# Antibody edits against a Bacillus SH3 domain-containing protein

The target is an SH3 domain-containing protein from an unclassified Bacillus, possibly a single domain of it: MKKDVITKAGTINLGYSTASLGNGKYSVVMAATDTSKNRSSVTTTFVVKKVVKPKMGKVTVSRLNVRATTSTKSKVISTLKKNQSVTIVSTKGSWKKIKFGKATGYVSSKYIK

The starting antibody Fv, numbered sequentially along its heavy (H:) and light (L:) chains, is: VH: QVQLVQSGAEVKKPGSSVKVSCKASGGSISGTEISWVRQAPGQGLEWMGWINPYAGITNYAQKFQGRVIITADESSNTAYMELNSLKSEDTAVYYCAKGSDREPDSDDDRGYYPIDIWGQGTMVTVSS VL: DIVLTQTPLSLPVSLGDQASISCRSSQSLLDDYGDTELHWYLQKPGQSPKLLIYKVSNRFSGVPDRFSGSGSGTDFTLKISRVEAEDLGVYFCSQDNADNPPTFGAGTKLELK

Predicted structure:
């Protein structure tokens, strides 16, 4: 809870961070007391909804095999071209699980940056 | 081996559209991209675009952007190229082409699939 | 777009001759990873193109060893050590270098004198 002295009517910006808040609906109650001891308050609600941003990667070789599993012995299910952008879903050792268009698969981490 | 069989010749009026089919047999259209390449009479080859059938991603040559639509239907093992707003200079043989499903060099996971499979071509004649 | 310039455009030969076809690129085809996607095709009248040589110097399956490819950077050559009747037709170079649309040379017609 923070208290400020305001000597003029107008807009104030308190600049509170929401970074430590979990997802959910919150209320901010601002209460003011004037020099005649009159109180007023205003409640504003907001929603914290932290968006997980997709990690993007680009292919760094002319062609890159996309595999069904995390093994060079597994079936090549597709290929990618240099500079093709993919969504990195996860990284497991030397492999990245990627999404590209409507499809998913595994690629060597060596050739994605 | 994989073969690409295209739909038959077509005669079209200027301003109309054409849709050429390309059916794979002896193998799947998936795995490697399918390109469309055309050849005007007595002229060289011109790349139009490609589709990755597995991912549904397309890439079109700038010259054809907005006029060409490339699609694929894995259930029928068939790719399609539609060219809209036809002009007389669109008179050409239209090819579908793809790389075979070959394993790359075993020393690393960099793939290479040269275009080595071509359809028989589809003649499209645009005349008024 | 990368322009491929073939010379000569017409190459009259006798059977048994050596033939040499040049393809010059408007910019280097060597990418940052040492790959050069320069390919050679033969198209006979009324037929689709057929792959002969891929990545400069690699003979495609079933291509006789009288065909060889060489070059680097911007200058590439296809050689036929002893021309046979089945070798007649139009030869195209092509490039599929990353970040550029694929392009083709104008063709070289190999024909009898």
């Amino acid at each position: 809870m923070k208290k400020d002295v305001i000597t003029k009517a107008g807009t104030i910006n308190l600049g509170y961070s929401t970074a430590s808040l979990g997802n959910g609906k919150y209320s901010v109650v601002m209460a003011a007391t004037d020099t005649s001891k009159n109180r007023s308050s205003v409640t504003t609600t907001f929603v914290v909804k932290k968006v997980v941003k997709p990690k993007m990667g680009k292919v760094t070789v002319s062609r890159l095999n996309v595999r069904a599993t995390t093994s060079t012995k597994s079936k090549v299910i597709s290929t990618l071209k240099k500079n093709q952008s993919v969504t990195i879903v996860s990284t497991k050792g030397s492999w990245k699980k990627i999404k590209f268009g409507k499809a998913t698969g595994y690629v060597s981490s060596k050739y994605i940056k | 081996q994989v073969q690409l069989v295209q739909s038959g010749a077509e005669v079209k009026k200027p301003g109309s559209s054409v849709k050429v089919s390309c059916k794979a047999s002896g193998g799947s259209i998936s795995g490697t991209e399918i390109s469309w390449v055309r050849q005007a009479p007595g002229q060289g080859l011109e790349w139009m675009g490609w589709i990755n059938p597995y991912a549904g991603i397309t890439n079109y040559a700038q010259k054809f952007q907005g006029r060409v639509i490339i699609t694929a239907d894995e259930s029928s093992n068939t790719a399609y190229m539609e060219l809209n707003s036809l002009k007389s200079e669109d008179t050409a043989v239209y090819y579908c082409a793809k790389g075979s499903d070959r394993e790359p060099d075993s020393d690393d996971d960099r793939g290479y699939y040269p275009i080595d499979i071509w359809g028989q071509g589809t003649m499209v004649t645009v005349s008024s | 777009d990368i322009v491929l310039t073939q010379t000569p455009l017409s190459l009259p030969v006798s059977l048994g001759d050596q033939a040499s076809i040049s393809c010059r690129s408007s910019q280097s085809l060597l990418d940052d990873y040492g790959d050069t996607e320069l390919h050679w095709y033969l198209q006979k009248p009324g037929q689709s193109p057929k792959l002969l040589i891929y990545k400069v110097s690699n003979r495609f399956s079933g291509v006789p060893d009288r065909f060889s490819g060489s070059g680097s950077g911007t200058d590439f050559t296809l050689k036929i050590s002893r021309v046979e009747a089945e070798d007649l037709g139009v030869y195209f170079c092509s490039q599929d270098n990353a970040d550029n649309p694929p392009t083709f040379g104008a063709g070289t017609k190999l024909e009898l004198k």

All structures and binding effects described here come from a structure prediction model, not from laboratory measurement.

## H:Asn52→Tyr

With H:Asn52→Tyr, the candidate is predicted to bind more weakly than the starting design. The asparagine, in CDR-H2, hydrogen-bonds to target Ser78. A bulky ring may not fit in its place, although the model cannot dock this candidate reliably. The starting design remains the current lead.

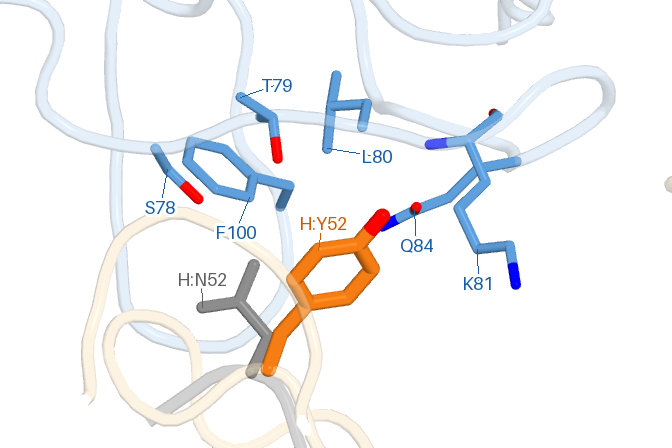
H:Asn52→Tyr near target Ser78, Thr79 and Lys81, with the old side chain gray, the new one orange and target residues blue. The close-ups each come from a single predicted structure, whose polar contacts are dashed; the description keeps to bonds found in a majority of the models.

## H:Asp101→Leu

Predicted binding is much stronger after H:Asp101→Leu. This CDR-H3 aspartate has no stable partner, whereas leucine packs against target Val76. Pairing nonpolar side chains plausibly outweighs the accompanying loss of salt bridges from H:Glu33 to target Arg63 and from L:Asp96 to target Lys81. The candidate becomes the current lead.

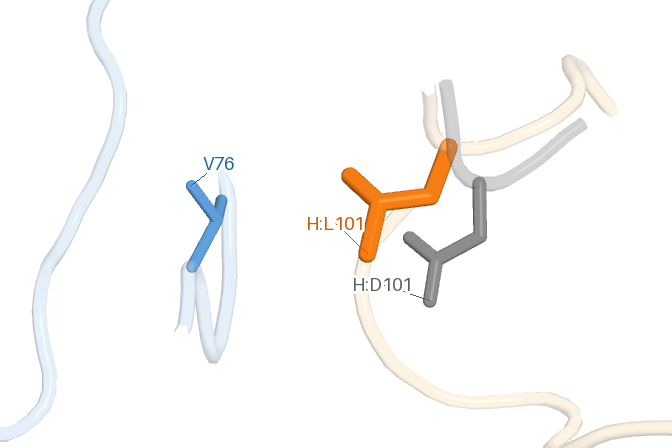
H:Asp101→Leu beside target Val76.

## H:Asn52→Asp

H:Asn52→Asp makes computed binding go up, and the edit is carried forward. Aspartate keeps the hydrogen bond to target Ser78 but loses asparagine's bond to the Thr79 backbone. Nearby, H:Gly31 gains a backbone hydrogen bond with target Ile77, while H:Tyr54 stops packing on target Ser78 and Phe100, and H:Asp109 on target Arg67. A charged acceptor may suit the serine hydroxyl better, but these mixed changes leave the cause uncertain.

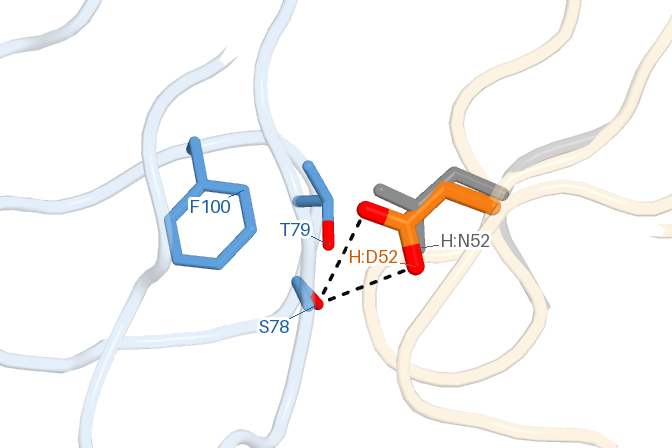
H:Asn52→Asp with target Ser78, Thr79 and Phe100.

## H:Gly31→Phe/H:Pro104→Gln/H:Asp109→Asn

The candidate carrying H:Gly31→Phe/H:Pro104→Gln/H:Asp109→Asn is predicted to bind far more weakly than the current lead. In the lead, H:Gly31 of CDR-H1 forms backbone hydrogen bonds with target Ile77 and Thr79. In CDR-H3, H:Pro104 only grazes the target, while H:Asp109 hydrogen-bonds to target Asn65 and forms a salt bridge with Arg67. Crowding at the glycine or loss of the charge could be responsible, but no dependable complex emerges and the edits cannot be separated.

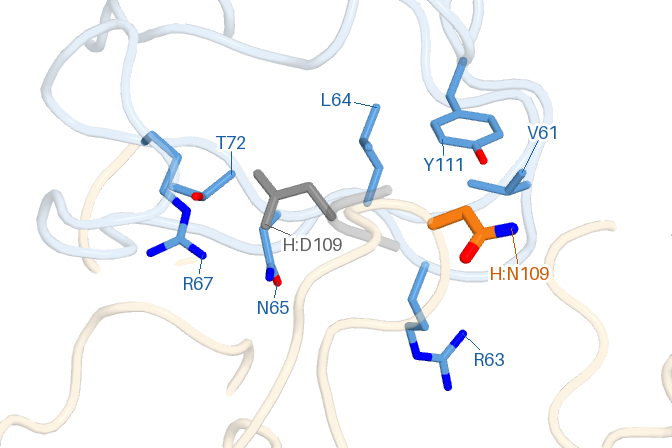
H:Asp109→Asn, overlaid on the earlier pose, near target Asn65, Arg67 and Thr72.

## H:Tyr54→Asp

Computed binding drops sharply with H:Tyr54→Asp. The CDR-H2 tyrosine rests on target Ile77 and Ala103, and a carboxylate is probably a poor partner for these nonpolar side chains. The candidate's own position on the target is uncertain, and it is set aside.

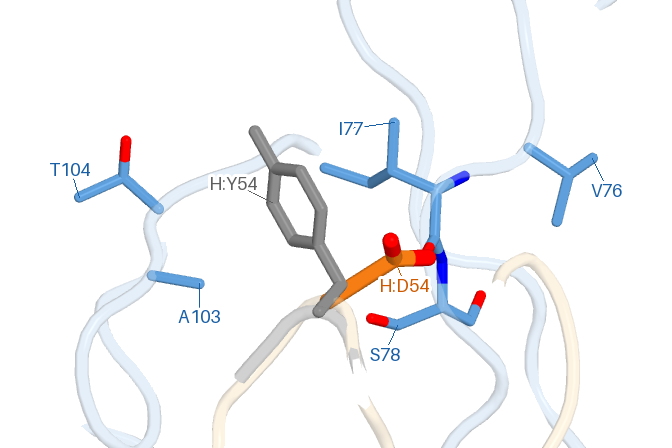
H:Tyr54→Asp, overlaid on the earlier pose, near target Ile77, Ser78 and Ala103.

## H:Asp52→Asn/H:Ile57→Val/H:Tyr113→Arg

Together, H:Asp52→Asn/H:Ile57→Val/H:Tyr113→Arg leave predicted binding much weaker. The first edit undoes the earlier gain beside target Ser78. The second shortens a CDR-H2 side chain that packs on target Phe100 and Gly101. The third introduces a positive charge where the CDR-H3 tyrosine brushes target Arg63. Any of them might contribute, and with no trustworthy structure to consult, the lead stands.

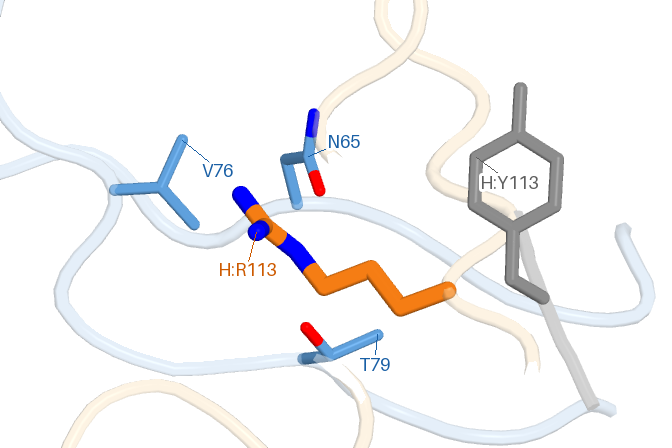
H:Tyr113→Arg with target Asn65, Val76 and Thr79.

## L:Asp99→Thr

L:Asp99→Thr gives a candidate predicted to bind much more weakly. The aspartate, in CDR-L3, hydrogen-bonds to target Asn83. Threonine is neutral and branches close to the backbone, so it may fail to reproduce that bond, though the model settles on no clear arrangement. The lead keeps its aspartate.

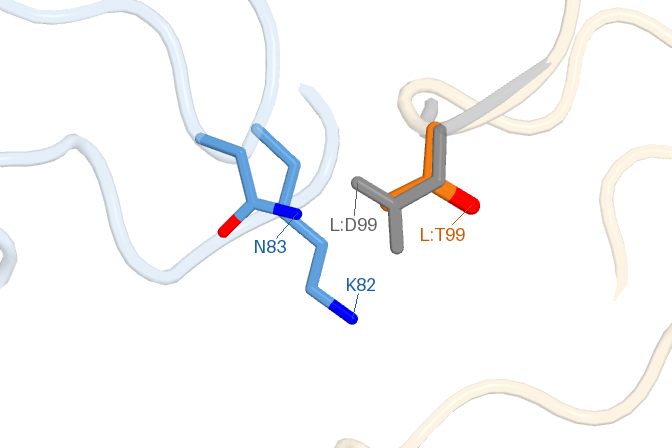
L:Asp99→Thr, overlaid on the earlier pose, beside target Lys82 and Asn83.

## H:Tyr54→Trp/H:Asp109→Ser/H:Arg110→Ala

For H:Tyr54→Trp/H:Asp109→Ser/H:Arg110→Ala, computed binding goes down steeply. Tryptophan enlarges the ring lying on target Ile77 and Ala103, serine cannot form the salt bridge to target Arg67, and alanine lacks the long side chain with which H:Arg110 packs on target Val61 and Tyr111. The complex is too uncertain to show which matters most, and none of the edits is kept.

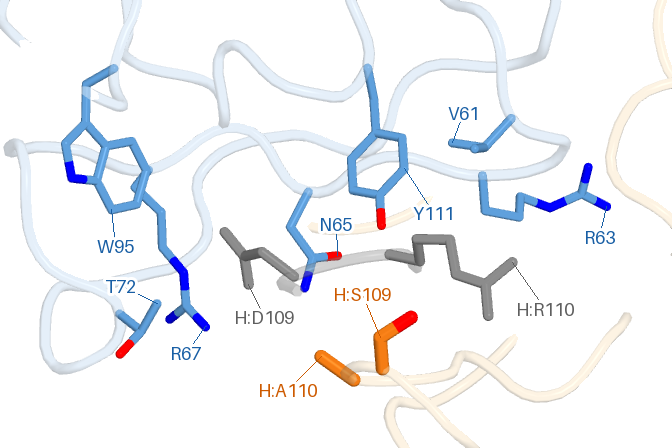
H:Asp109→Ser/H:Arg110→Ala, overlaid on the earlier pose, near target Val61, Asn65, Arg67 and Tyr111.

## H:Asp52→Gly

Predicted binding is weaker with H:Asp52→Gly, so aspartate stays. Glycine loses the hydrogen bond to target Ser78, and its surroundings rearrange. H:Gly31 exchanges its bond to target Ile77 and part of its bonding to Thr79 for a bond to Ser78, and H:Tyr54 leaves Ile77. New packing of H:Thr32 on target Thr79 and H:Pro53 on target Leu80 apparently does not compensate. Taken with the tyrosine result, this suggests that H:52 needs a compact polar side chain.

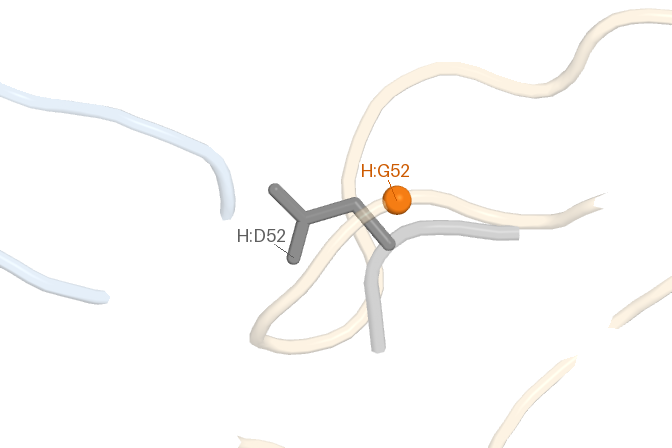
H:Asp52→Gly, with the old binder overlaid on the new pose and no target residue near enough to draw.

## H:Tyr54→Phe

Under H:Tyr54→Phe, computed binding falls a long way, and the lead is unchanged. Phenylalanine lacks only the hydroxyl and should in principle still pack on target Ile77 and Ala103, yet the model finds no convincing placement for the candidate. The lead's contacts do not explain this loss.

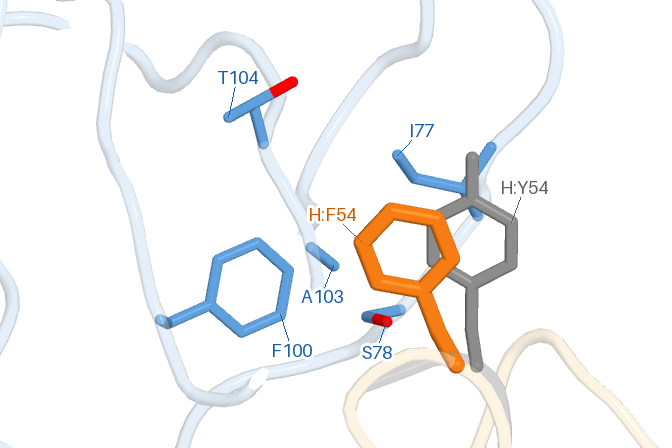
H:Tyr54→Phe, overlaid on the earlier pose, near target Ile77, Phe100 and Ala103.

## H:Thr32→Arg

H:Thr32→Arg leaves predicted binding about the same and is not adopted. The CDR-H1 threonine makes only glancing contact with target Thr79. Arginine packs against that residue but also brings its positive charge close to target Arg63, and the two effects may cancel.

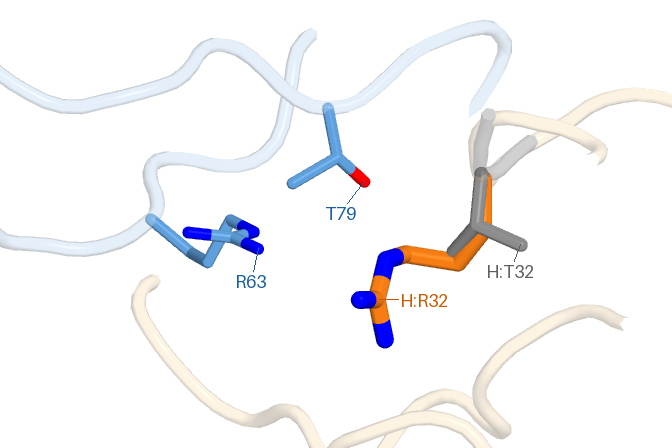
H:Thr32→Arg with target Arg63 and Thr79.

## H:Gly31→Gln/H:Asp109→Gln/L:Asp99→Leu

With H:Gly31→Gln/H:Asp109→Gln/L:Asp99→Leu, the candidate is predicted to bind far more weakly and is dropped. H:Gln31 loses the backbone bonds to target Ile77 and Thr79 and merely skims Ser62. H:Gln109 retains the backbone pairing with target Asn65 and packs on Thr72, Trp95, Ser108 and Tyr111, but gives up the Arg67 salt bridge. L:Leu99 loses the bond to target Asn83, and L:Tyr33 its bond to the target Thr60 backbone. The extra packing seems a poor exchange for these polar contacts, though no single edit can be blamed.

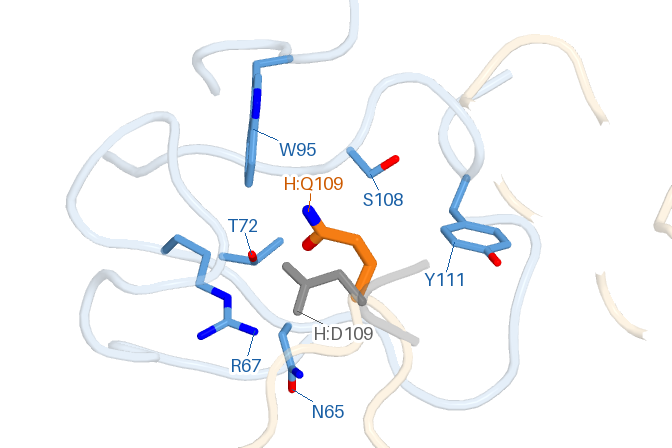
H:Asp109→Gln among target Asn65, Arg67, Trp95 and Tyr111.

## H:Tyr54→Leu

Computed binding is essentially unchanged by H:Tyr54→Leu, and the lead retains tyrosine. Leucine packs on target Ile77 and Ala103 as the ring does, so an aromatic residue appears unnecessary. Hydrophobicity alone cannot be the rule, however, given how poorly phenylalanine fares.

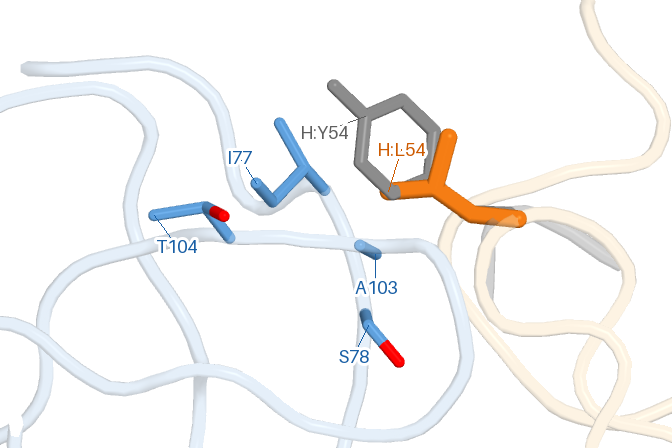
H:Tyr54→Leu beside target Ile77 and Ala103.

## H:Thr32→Arg/H:Tyr54→Asn/H:Gly99→Pro

The combination H:Thr32→Arg/H:Tyr54→Asn/H:Gly99→Pro is predicted to bind much more tightly and becomes the current lead. H:Arg32 now hydrogen-bonds to target Asn65 and Thr79. H:Asn54 loses the tyrosine's contact with target Ala103 but still packs on Ile77, adding hydrogen bonds to the Ile77 backbone and to Ser78. Unlike aspartate, its neutral amide can donate such bonds as well as accept them.

H:Pro99, like the glycine it replaces, has no lasting target contact, but it may stiffen CDR-H3, where H:Asp109 again packs on target Arg67. Arginine alone makes no appreciable difference, so the gain presumably requires at least one of the other edits, and neither is tested alone.

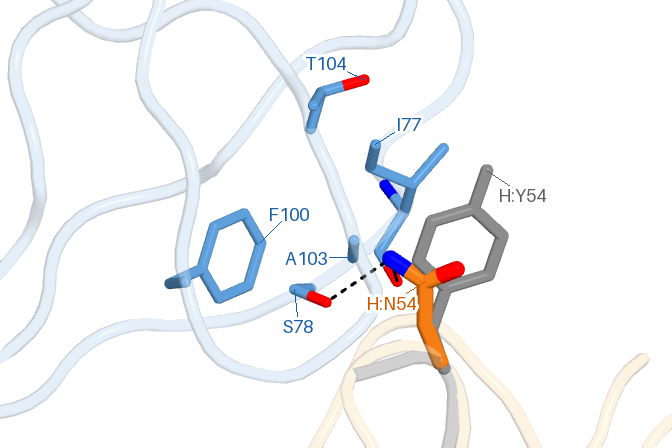
H:Tyr54→Asn with target Ile77, Ser78 and Ala103.

## L:Asp96→Gly

After L:Asp96→Gly, predicted binding holds roughly level, and the edit is not retained. The CDR-L3 salt bridge to target Arg63 gives way to a hydrogen bond from the glycine backbone to the same arginine. This substitute contact may be why the charge is dispensable.

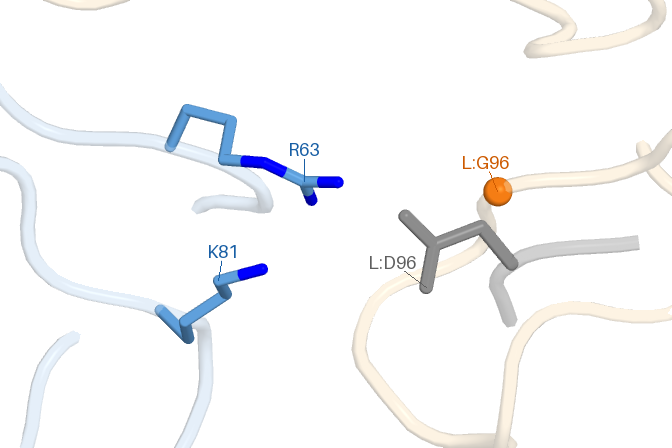
L:Asp96→Gly near target Arg63 and Lys81.

## The resulting design and what the target favors

The best design carries H:Thr32→Arg/H:Asn52→Asp/H:Tyr54→Asn/H:Gly99→Pro/H:Asp101→Leu. Its interface is modelled with confidence, and it is predicted to bind far more tightly than the starting design.

Its sequence is: VH: QVQLVQSGAEVKKPGSSVKVSCKASGGSISGREISWVRQAPGQGLEWMGWIDPNAGITNYAQKFQGRVIITADESSNTAYMELNSLKSEDTAVYYCAKPSLREPDSDDDRGYYPIDIWGQGTMVTVSS VL: DIVLTQTPLSLPVSLGDQASISCRSSQSLLDDYGDTELHWYLQKPGQSPKLLIYKVSNRFSGVPDRFSGSGSGTDFTLKISRVEAEDLGVYFCSQDNADNPPTFGAGTKLELK

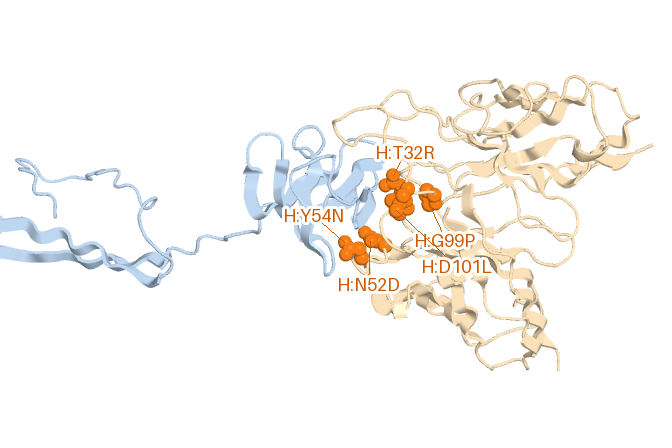
The final complex, with the target pale blue, the binder pale orange and side chains that differ from the start as orange spheres.

The predictions favor close hydrogen bonding along target Ile77, Ser78 and Thr79, through the backbone of H:Gly31 and a compact acceptor at H:52, where aspartate does best. H:Asn54 and H:Arg32 extend this network, though their benefit is seen only together and with H:Pro99. Nonpolar side chains suit the flanks, most clearly H:Leu101 on target Val76, with H:Ile57 on target Phe100 and H:Arg110 laying its long side chain on target Val61 and Tyr111.

Acidic residues meet the target's positive charges: H:Glu103 and H:Asp109 at Arg67, H:Glu33 at Lys81, L:Glu37 and the replaceable L:Asp96 at Arg63, and L:Asp99 at Lys82, beside its hydrogen bond to Asn83.

The predictions disfavor tyrosine or glycine at H:52, aspartate or phenylalanine at H:54, and threonine at L:99. Every candidate that replaces H:Gly31 or H:Asp109 also has much weaker computed binding, so both are worth preserving, although neither is ever edited in isolation.